# A minibinder against a Streptomyces flavin reductase family protein

Target, a flavin reductase family protein from Streptomyces (possibly a single domain of it): MSGPTALHAPAAQAVTQEAFKSAFAQLPTGVTVVTTSTPSGQDSRGMTASAVCSLSLDPLMALVCLSNHSRTLAGIQANGAFALNLLRHDQAAIAQRFADARISQDDRFARTRHHQADALPVLSDALAWLTCQVADMHPGGDHTIVTAAVRSIGSGNSPTGGRPLVWHSRAFTTLT

Starting binder: MSEELKDILDDFFDSFDQFSGQLGYEPLVEYFVEKMADKGDAELRKEFIELISEFSPESRENALREFDEYMANR

Co-folded model of the target and the binder:
């Protein structure tokens, strides 16, 4: 039996940002809007995000990863709470609105049906929304990993069914 | 970094998480050039270098290359 290391291994590929981007373009992700209020309670903030997952059943937890430059992250840090709004397949316009740096926070919310749950803005027509209490924040390179206990869960009206909005191959799409 | 540049960077990253690995820096470059449209090319490059000054060395190289490509094609 030969030793474990003598053979010529398959060529190692350089790990580049381009290779990284190409690989992750193949991973479909759900699309959310992350929302919070500023500490004053006078302003709502929200941004489109796809770096979200369920984290734990005991206790019930989720996480989201947000850029260290995000004002929404700063709001979440100051408030200690946020909501995850899972988008439906026919809500790409909402995703684009909350992804467009040219559209102010006031305009994002003025054009999108929302209401308050646990003192957080939630998108009324979302496939589902979850209000979250921050448990911890961890550095993750140029992002922060926000872990949180889930407080409340709800959903909007869904006359077209429960298909999700998906981000895949640099485009908004859906499951068939 | 100036407050104007901080606002540009913070507004951009408060919109969509480009680090899901699917987009390069072209959207940031386009947004920056749009917001700074009254500057000449040399000043734009200087300001963009300052904008990305906190990125890792690899990210700064990639972002600057994408900036230079954008400017050459506009």
């Amino acid at each position: 039996m030969s030793g474990p290391t003598a053979l010529h291994a398959p060529a190692a590929q350089a790990v580049t940002q381009e290779a990284f981007k190409s690989a992750f373009a193949q991973l479909p992700t759900g699309v959310t809007v992350v929302t919070t209020s500023t500490p004053s309670g006078q302003d709502s903030r929200g941004m489109t995000a796809s770096a979200v997952c369920s984290l734990s059943l005991d206790p019930l937890m989720a996480l989201v990863c947000l850029s260290n430059h995000s004002r929404t992250l700063a709001g979440i840090q100051a408030n200690g709470a946020f909501a995850l709004n899972l988008l439906r397949h026919d809500q790409a316009a909402i995703a684009q609105r909350f992804a467009d740096a040219r559209i102010s926070q006031d305009d994002r919310f003025a054009r999108t049906r929302h209401h308050q749950a646990d003192a957080l803005p939630v998108l009324s027509d979302a496939l589902a929304w979850l209000t979250c209490q921050v448990a911890d924040m961890h550095p993750g390179g140029d992002h922060t990993i926000v872990t949180a206990a889930v407080r409340s869960i709800g959903s909007g009206n869904s006359p077209t069914g429960g298909r999700p909005l998906v981000w895949h191959s640099r485009a908004f799409t859906t499951l068939t | 970094m100036s407050e104007e540049l901080k606002d540009i960077l913070d507004d951009f990253f408060d919109s969509f998480d480009q680090f899901s690995g699917q987009l390069g820096y072209e959207p940031l470059v386009e947004y920056f050039v749009e917001k700074m449209a009254d500057k000449g090319d040399a000043e734009l490059r200087k300001e963009f270098i300052e904008l990305i000054s906190e990125f890792s060395p690899e990210s700064r190289e990639n972002a600057l290359r994408e900036f230079d490509e954008y400017m050459a094609n506009r």

All structures and binding outcomes described here came from computation, not from experiment.

## The binder's central loop and second helix

The first candidate changed the binder's phenylalanine 16 to threonine, phenylalanine 19 to tyrosine and glutamate 54 to tyrosine. It ranked worse than the starting design, which remained the template, the design on which replacements were made. In the central loop, between the binder's first two helices, Phe16 had rested against the target's Thr48, Ala99 and Trp167, and Phe19 against target His143. Glu54, in a later loop, had only grazed target His69. The candidate could not be placed reliably on the target. Losing the Phe16 ring was a plausible cause, but its effect was not isolated.

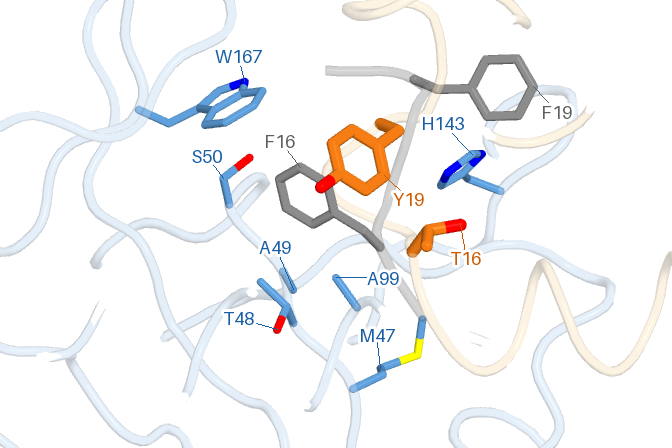
Phenylalanine 16 to threonine and phenylalanine 19 to tyrosine, with old side chains in gray, new ones in orange, and target residues including Thr48, His143 and Trp167 in blue. These views use one predicted model apiece and draw its polar contacts as dashes; the discussion ignores those that don't recur across predictions.

Changing aspartate 14 to asparagine, phenylalanine 16 to leucine and glutamate 58 to tyrosine was predicted to be very damaging. The binder's Asp14 had hydrogen-bonded from the central loop to the target's Ser70, Thr72 and Gln105 and to the backbone of Arg71 and Thr72. Binder Glu58, on the fourth helix, had hardly reached the target. No dependable model of the new complex emerged. Neutralizing a well-connected carboxylate and removing the nearby ring could each have contributed.

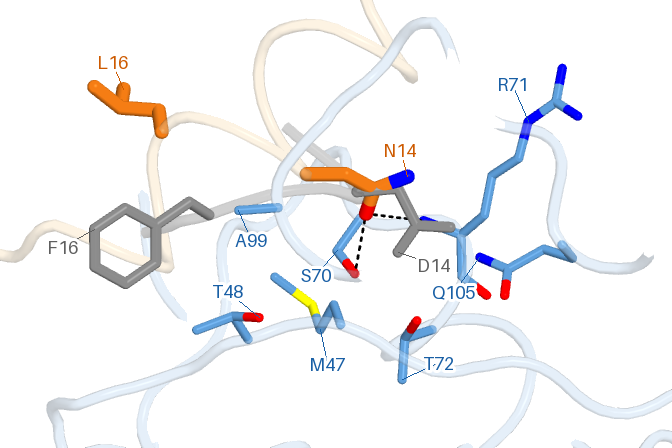
Aspartate 14 to asparagine and phenylalanine 16 to leucine, with target Thr48, Ser70, Arg71, Thr72, Ala99 and Gln105.

A candidate with glutamate 34 to tryptophan, on the second helix, ranked better and became the template. Glu34 had lain against target Arg102 and formed a salt bridge with it, whereas Trp34 kept the contact without the charge pairing. An indole ring offers a broad, electron-rich face to arginine, which may have outweighed an exposed salt bridge. Elsewhere, binder Asp14 gained a salt bridge to target Arg45, and binder Ser15 lost its backbone hydrogen bond to target Ala99.

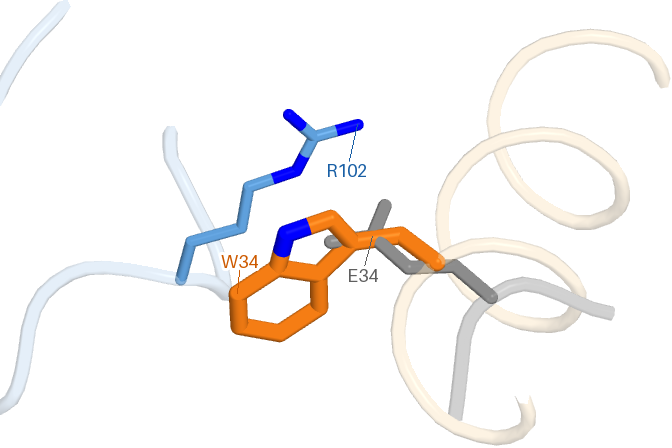
Glutamate 34 to tryptophan, beside target Arg102.

## The first helix and the loop that follows it

Replacement of phenylalanine 13 to isoleucine ranked worse than the Trp34 template. From the binder's first helix, Phe13 had leaned on the target's Ser67 and His69. The candidate's position on the target was uncertain, so its contacts could not be read. A shorter, branched side chain may have been a poor substitute for a flat ring beside histidine.

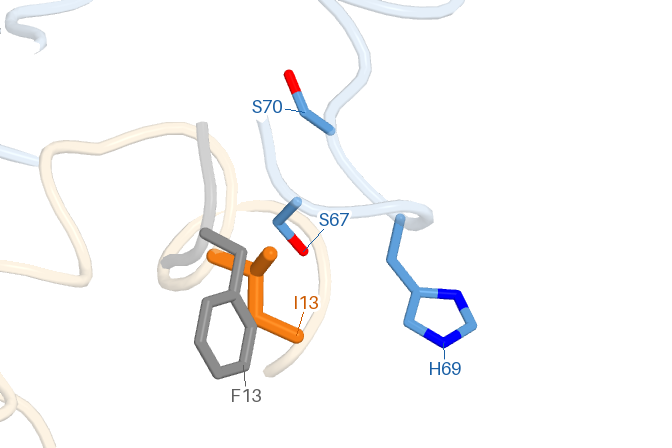
Phenylalanine 13 to isoleucine, with target Ser67, His69 and Ser70.

With glutamine 22 to aspartate, in the central loop, the design ranked far worse. Gln22 had fitted against the target's Phe24, Ala25 and Trp167, hydrogen-bonding to Trp167 and to the backbone of Phe24 and Arg170. The new complex could not be modelled with confidence. Aspartate is shorter and has no side-chain hydrogen bond donor, so it probably could not satisfy the backbone carbonyls that a glutamine amide can reach.

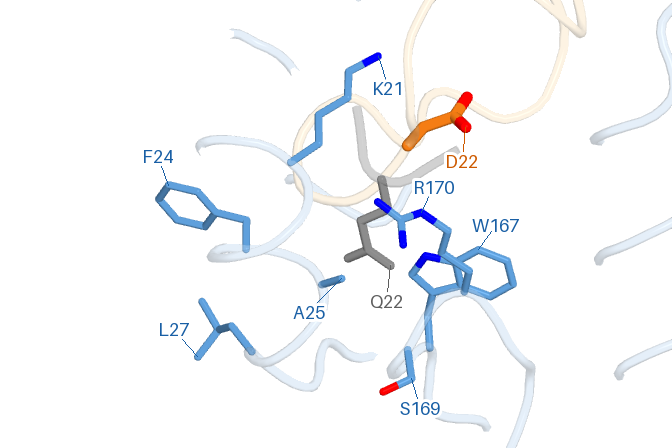
Glutamine 22 to aspartate, among target Phe24, Ala25, Trp167 and Arg170.

In the same loop, aspartate 17 to leucine was predicted to be damaging. Asp17 had contacted the target's Met47, Leu66 and Ser67, hydrogen-bonded to His143 and the Ser67 backbone, and paired its own backbone with that of Thr48. Leu17 instead lay against target Thr48, Ala49 and Trp167 without those bonds, and binder Asp14 lost its salt bridge to target Arg45. The new nonpolar contact apparently did not repay the lost polar interactions.

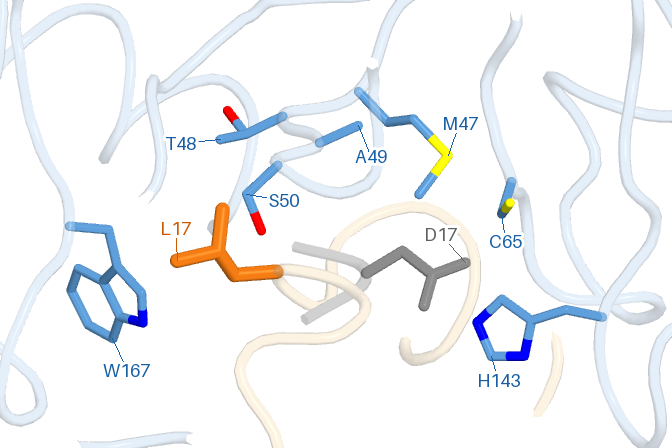
Aspartate 17 to leucine, with target Met47, Thr48, Ala49, His143 and Trp167.

On the first helix, aspartate 10 to histidine was predicted to be advantageous, and it joined Trp34 in the template. Asp10 had hydrogen-bonded to target His69 and touched Arg71. His10 bonded to the His69 backbone and lay against both residues, suggesting that a polar ring covered this patch better than a small carboxylate.

Other contacts shifted too. Binder Phe16 and the Ser20 backbone reached target Ser50, and binder Phe19 met target His143. Meanwhile, binder Asp17 lost its backbone bond to target Thr48, and binder Glu66 its salt bridge to target Lys21.

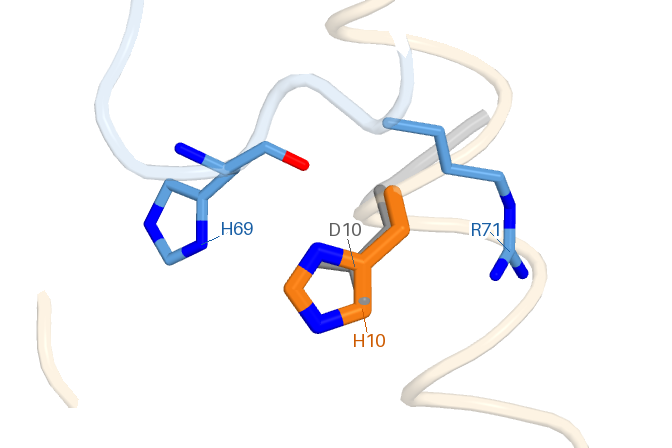
Aspartate 10 to histidine, beside target His69 and Arg71.

The next candidate, phenylalanine 16 to glutamine, ranked far worse. In the template, Phe16 nestled among the target's Thr48, Ala49, Ser50, Ala99, Trp167 and Phe172, of which Gln16 retained only Ala99. Binder Phe19 moved from target His143 to Thr48 and Trp167, and binder Leu9 lost touch with target His69. Made alone, this replacement suggested that the partly aromatic pocket favored a large nonpolar ring over a flexible amide.

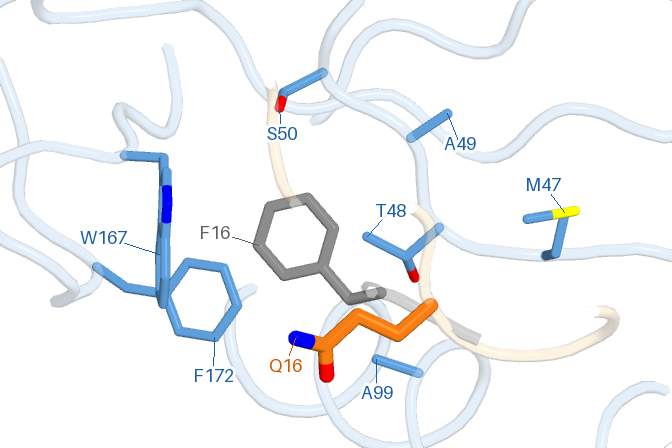
Phenylalanine 16 to glutamine, among target Thr48, Ala49, Ser50, Ala99, Trp167 and Phe172.

Shortening leucine 9 to valine gave a candidate that ranked worse. Both side chains touched target His69 from the first helix, so the local contact did not explain the result. Farther away, binder Ser15 gained a hydrogen bond to the backbone of target Ala101, while binder Phe16 lost target Ala49, Ser50 and Phe172. The smaller residue may have altered how the helix and loop sat together.

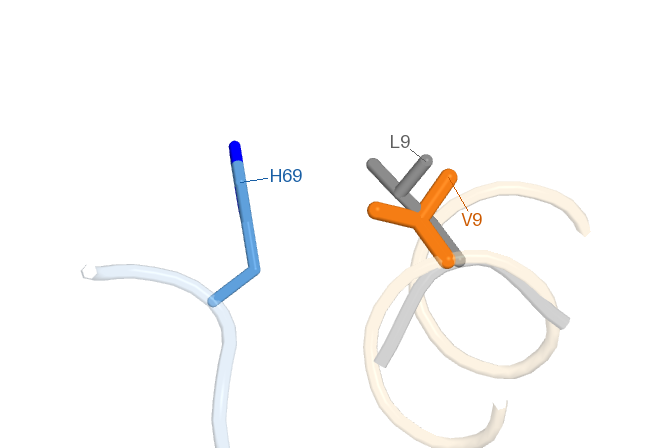
Leucine 9 to valine, beside target His69.

## Around the target's Thr48, Ser70 and His143

One candidate combined serine 20 to threonine, glycine 21 to leucine and glutamate 47 to leucine. It ranked far better, and all three replacements entered the template. In the central loop, the backbones of Ser20 and Gly21 had hydrogen-bonded to target Ser50 and Trp167, respectively. Afterwards, Thr20 only brushed target Lys21, while Leu21 settled against target His143. Binder position 47, on the third helix, had no consistent target contact in either form.

Binder Asp17 and Phe19 gave up target His143, but binder Ser15 and Asp17 both gained backbone-to-backbone hydrogen bonds with target Thr48, and Asp17 also met target Ala49. Leucine adds nonpolar surface and restricts a backbone more than glycine does, so it may have helped reseat the loop, although no single replacement could be credited.

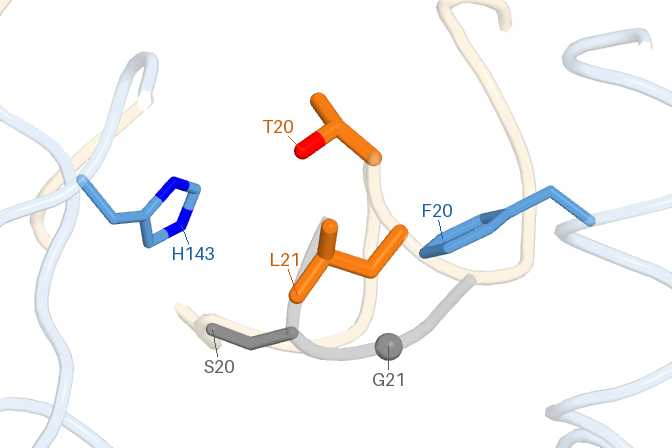
Glycine 21 to leucine and serine 20 to threonine, with the old binder laid onto the new pose near target Phe20 and His143.

Phenylalanine 13 to isoleucine was tried again on this template and ranked far worse. Ile13 kept target His69 but exchanged Ser67 for Ser70. Binder Leu9 lost target His69, and binder Phe16 lost target Ala49 and Ser50. New contacts from binder Asp14 and Ser15 to target Arg45 and Ala101, respectively, did not compensate. The Phe13 ring therefore seemed to help position its neighbors as well as making contacts of its own.

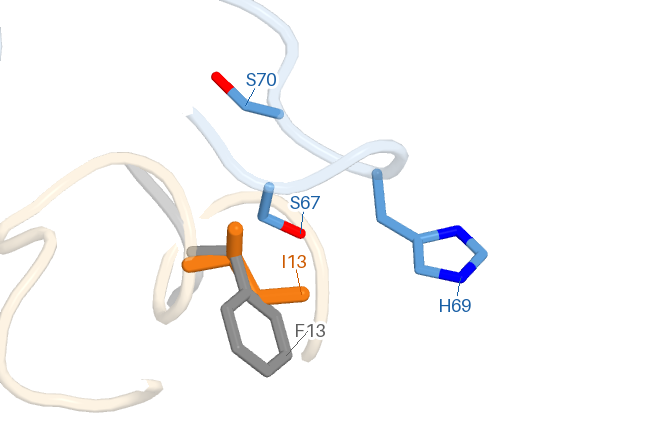
Phenylalanine 13 to isoleucine, next to target Ser67, His69 and Ser70.

Together, aspartate 14 to glutamate, phenylalanine 16 to tyrosine and asparagine 62 to aspartate were predicted to be very damaging. Glu14 preserved the contacts of Asp14, and Tyr16 kept those of Phe16 while adding a hydrogen bond to target Ser50. On the fourth helix, Asp62 lacked the hydrogen bond that Asn62 had made to target Gln17. Binder Ser15 also lost target Thr48 and Ala99, and binder Gln18 lost target Ser50. The longer loop side chains may have displaced their neighbors, but that cost could not be separated from the change at position 62.

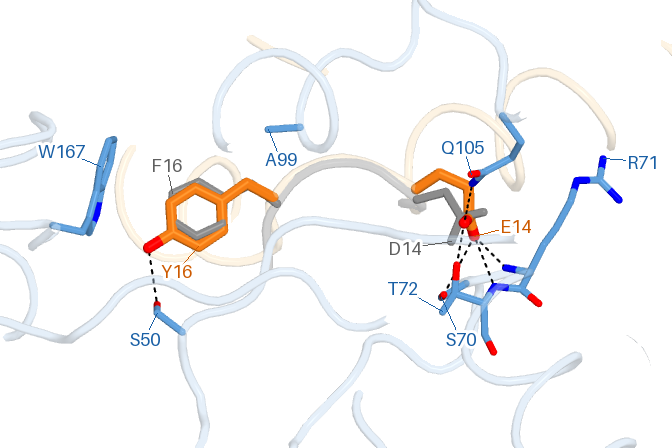
Aspartate 14 to glutamate and phenylalanine 16 to tyrosine, with target Ser50, Ser70, Thr72, Gln105 and Trp167.

On its own, aspartate 14 to tyrosine ranked far worse. Tyr14 lay against the target's Arg45, Arg71 and Thr72, and its backbone still bonded to target Arg108. However, the hydrogen bonds to target Ser70, Arg71, Thr72 and Gln105 disappeared, and binder Leu9 left target His69. This cluster of hydroxyl and amide donors appeared suited to a compact carboxylate, which a bulky phenol could not mimic.

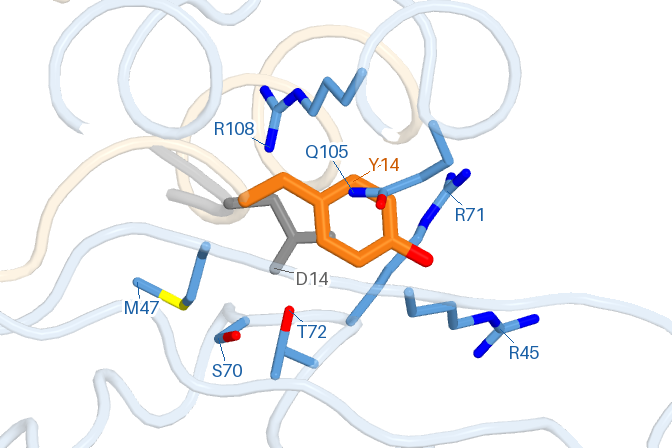
Aspartate 14 to tyrosine, among target Arg45, Ser70, Arg71, Thr72, Gln105 and Arg108.

A change of threonine 20 to asparagine was predicted to be damaging. Both loop residues only skimmed target Lys21, and Asn20 also came marginally within reach of target Asp142. These faint contacts did not account for the outcome.

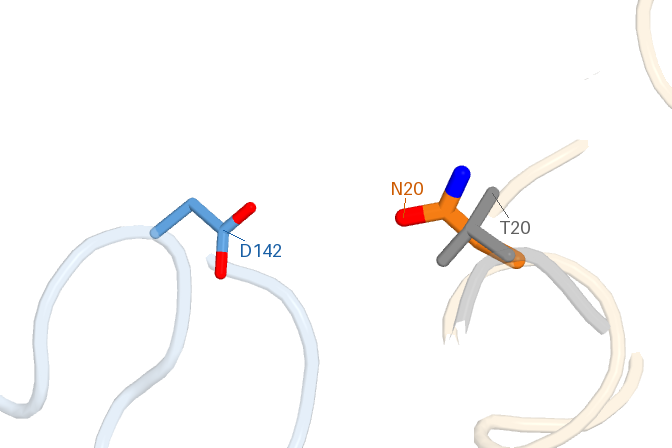
Threonine 20 to asparagine, near target Asp142.

## The target's helical patches at Gln17, Phe24 and Arg71

The candidate carrying aspartate 7 to serine, phenylalanine 55 to valine and serine 59 to leucine ranked far worse. On the first helix, Ser7 could not maintain the salt bridge from Asp7 to target Arg71. Binder loop position 55 remained at the fringe of target His69. On the fourth helix, Leu59 touched target Gln17 without the hydrogen bond of Ser59, and binder Glu58 and Asn62 lost their interactions with that glutamine. Polar losses on either helix could have been responsible.

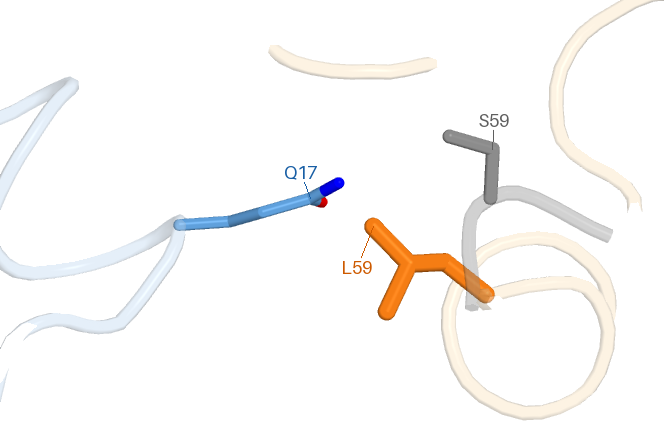
Serine 59 to leucine, beside target Gln17.

Glutamine 22 to tyrosine was predicted to be strongly damaging. Tyr22 rested on the target's Phe24 and Trp167 and kept its backbone bond to Arg170, but lost the Ala25 contact and the hydrogen bonds to Trp167 and the Phe24 backbone. New hydrogen bonds from binder Gln18 and Glu58 did not make up the difference. As with aspartate at this position, the likely problem was the absence of a well-placed amide.

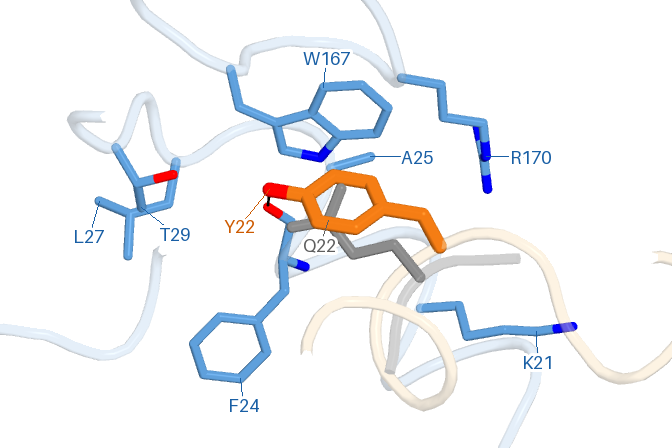
Glutamine 22 to tyrosine, among target Phe24, Ala25, Trp167 and Arg170.

With aspartate 11 to glutamate, phenylalanine 13 to tyrosine and aspartate 17 to alanine, the design ranked far worse. On the first helix, Glu11 kept the salt bridge to target Arg71 and added one to Arg45, while Tyr13 retained target Ser67 and His69. Ala17 touched target His143 but lacked the hydrogen bonds that Asp17 had made with the backbone of target Thr48, Ser50 and Ala51. Binder Gln18 also lost target Ser50. Removal of Asp17 was a plausible cause, consistent with the earlier leucine replacement, though it was not isolated here.

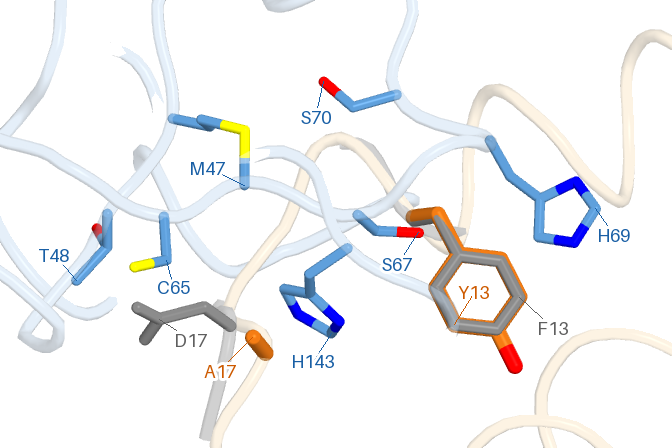
Aspartate 17 to alanine and phenylalanine 13 to tyrosine, with target Thr48, Ser67, His69 and His143.

## The whole interface

The best design carried aspartate 10 to histidine, serine 20 to threonine, glycine 21 to leucine, glutamate 34 to tryptophan and glutamate 47 to leucine. It ranked far better than the starting binder, and its interface was predicted with confidence.

Final binder: MSEELKDILHDFFDSFDQFTLQLGYEPLVEYFVWKMADKGDAELRKLFIELISEFSPESRENALREFDEYMANR

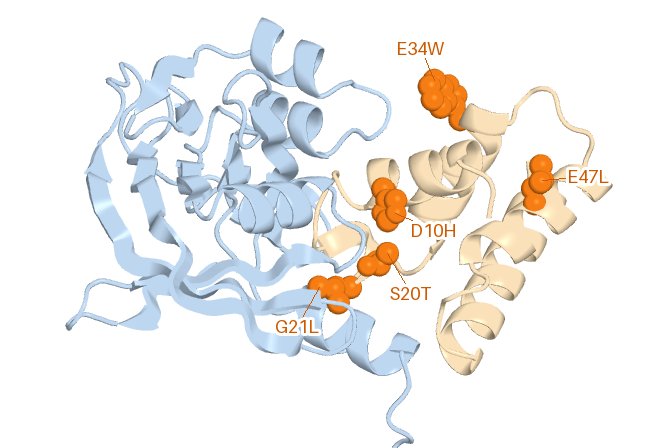
The final complex, with the target in pale blue, the binder in pale orange and side chains that differ from the start as orange spheres.

The predictions favored a binder whose central loop carried most of the interface. That meant a compact carboxylate at position 14 for the donors around target Ser70 and Thr72, and phenylalanine at 16 for the pocket lined by target Trp167 and Phe172. Aspartate at 17 suited the target backbone from Thr48 to Ala51, and glutamine at 22 suited target Phe24 and Trp167. Leucine at 21, against target His143, was favored as part of a group of replacements, and threonine at 20 outranked asparagine.

Outside the loop, the preferred binder placed Leu9, His10 and Phe13 around target His69, and Trp34 against target Arg102. It also kept acidic residues at 7 and 11 for target Arg71, and Ser59 and Asn62 for target Gln17, although these positions were varied only in combinations.

The predictions argued against removing the rings at binder positions 13 and 16, shortening Leu9, or trading the hydrogen-bonding side chains at 14, 17 and 22 for hydrophobic or aromatic bulk. Even conservative replacements that added a contact ranked worse in combinations that cost the loop backbone pairing with target Thr48.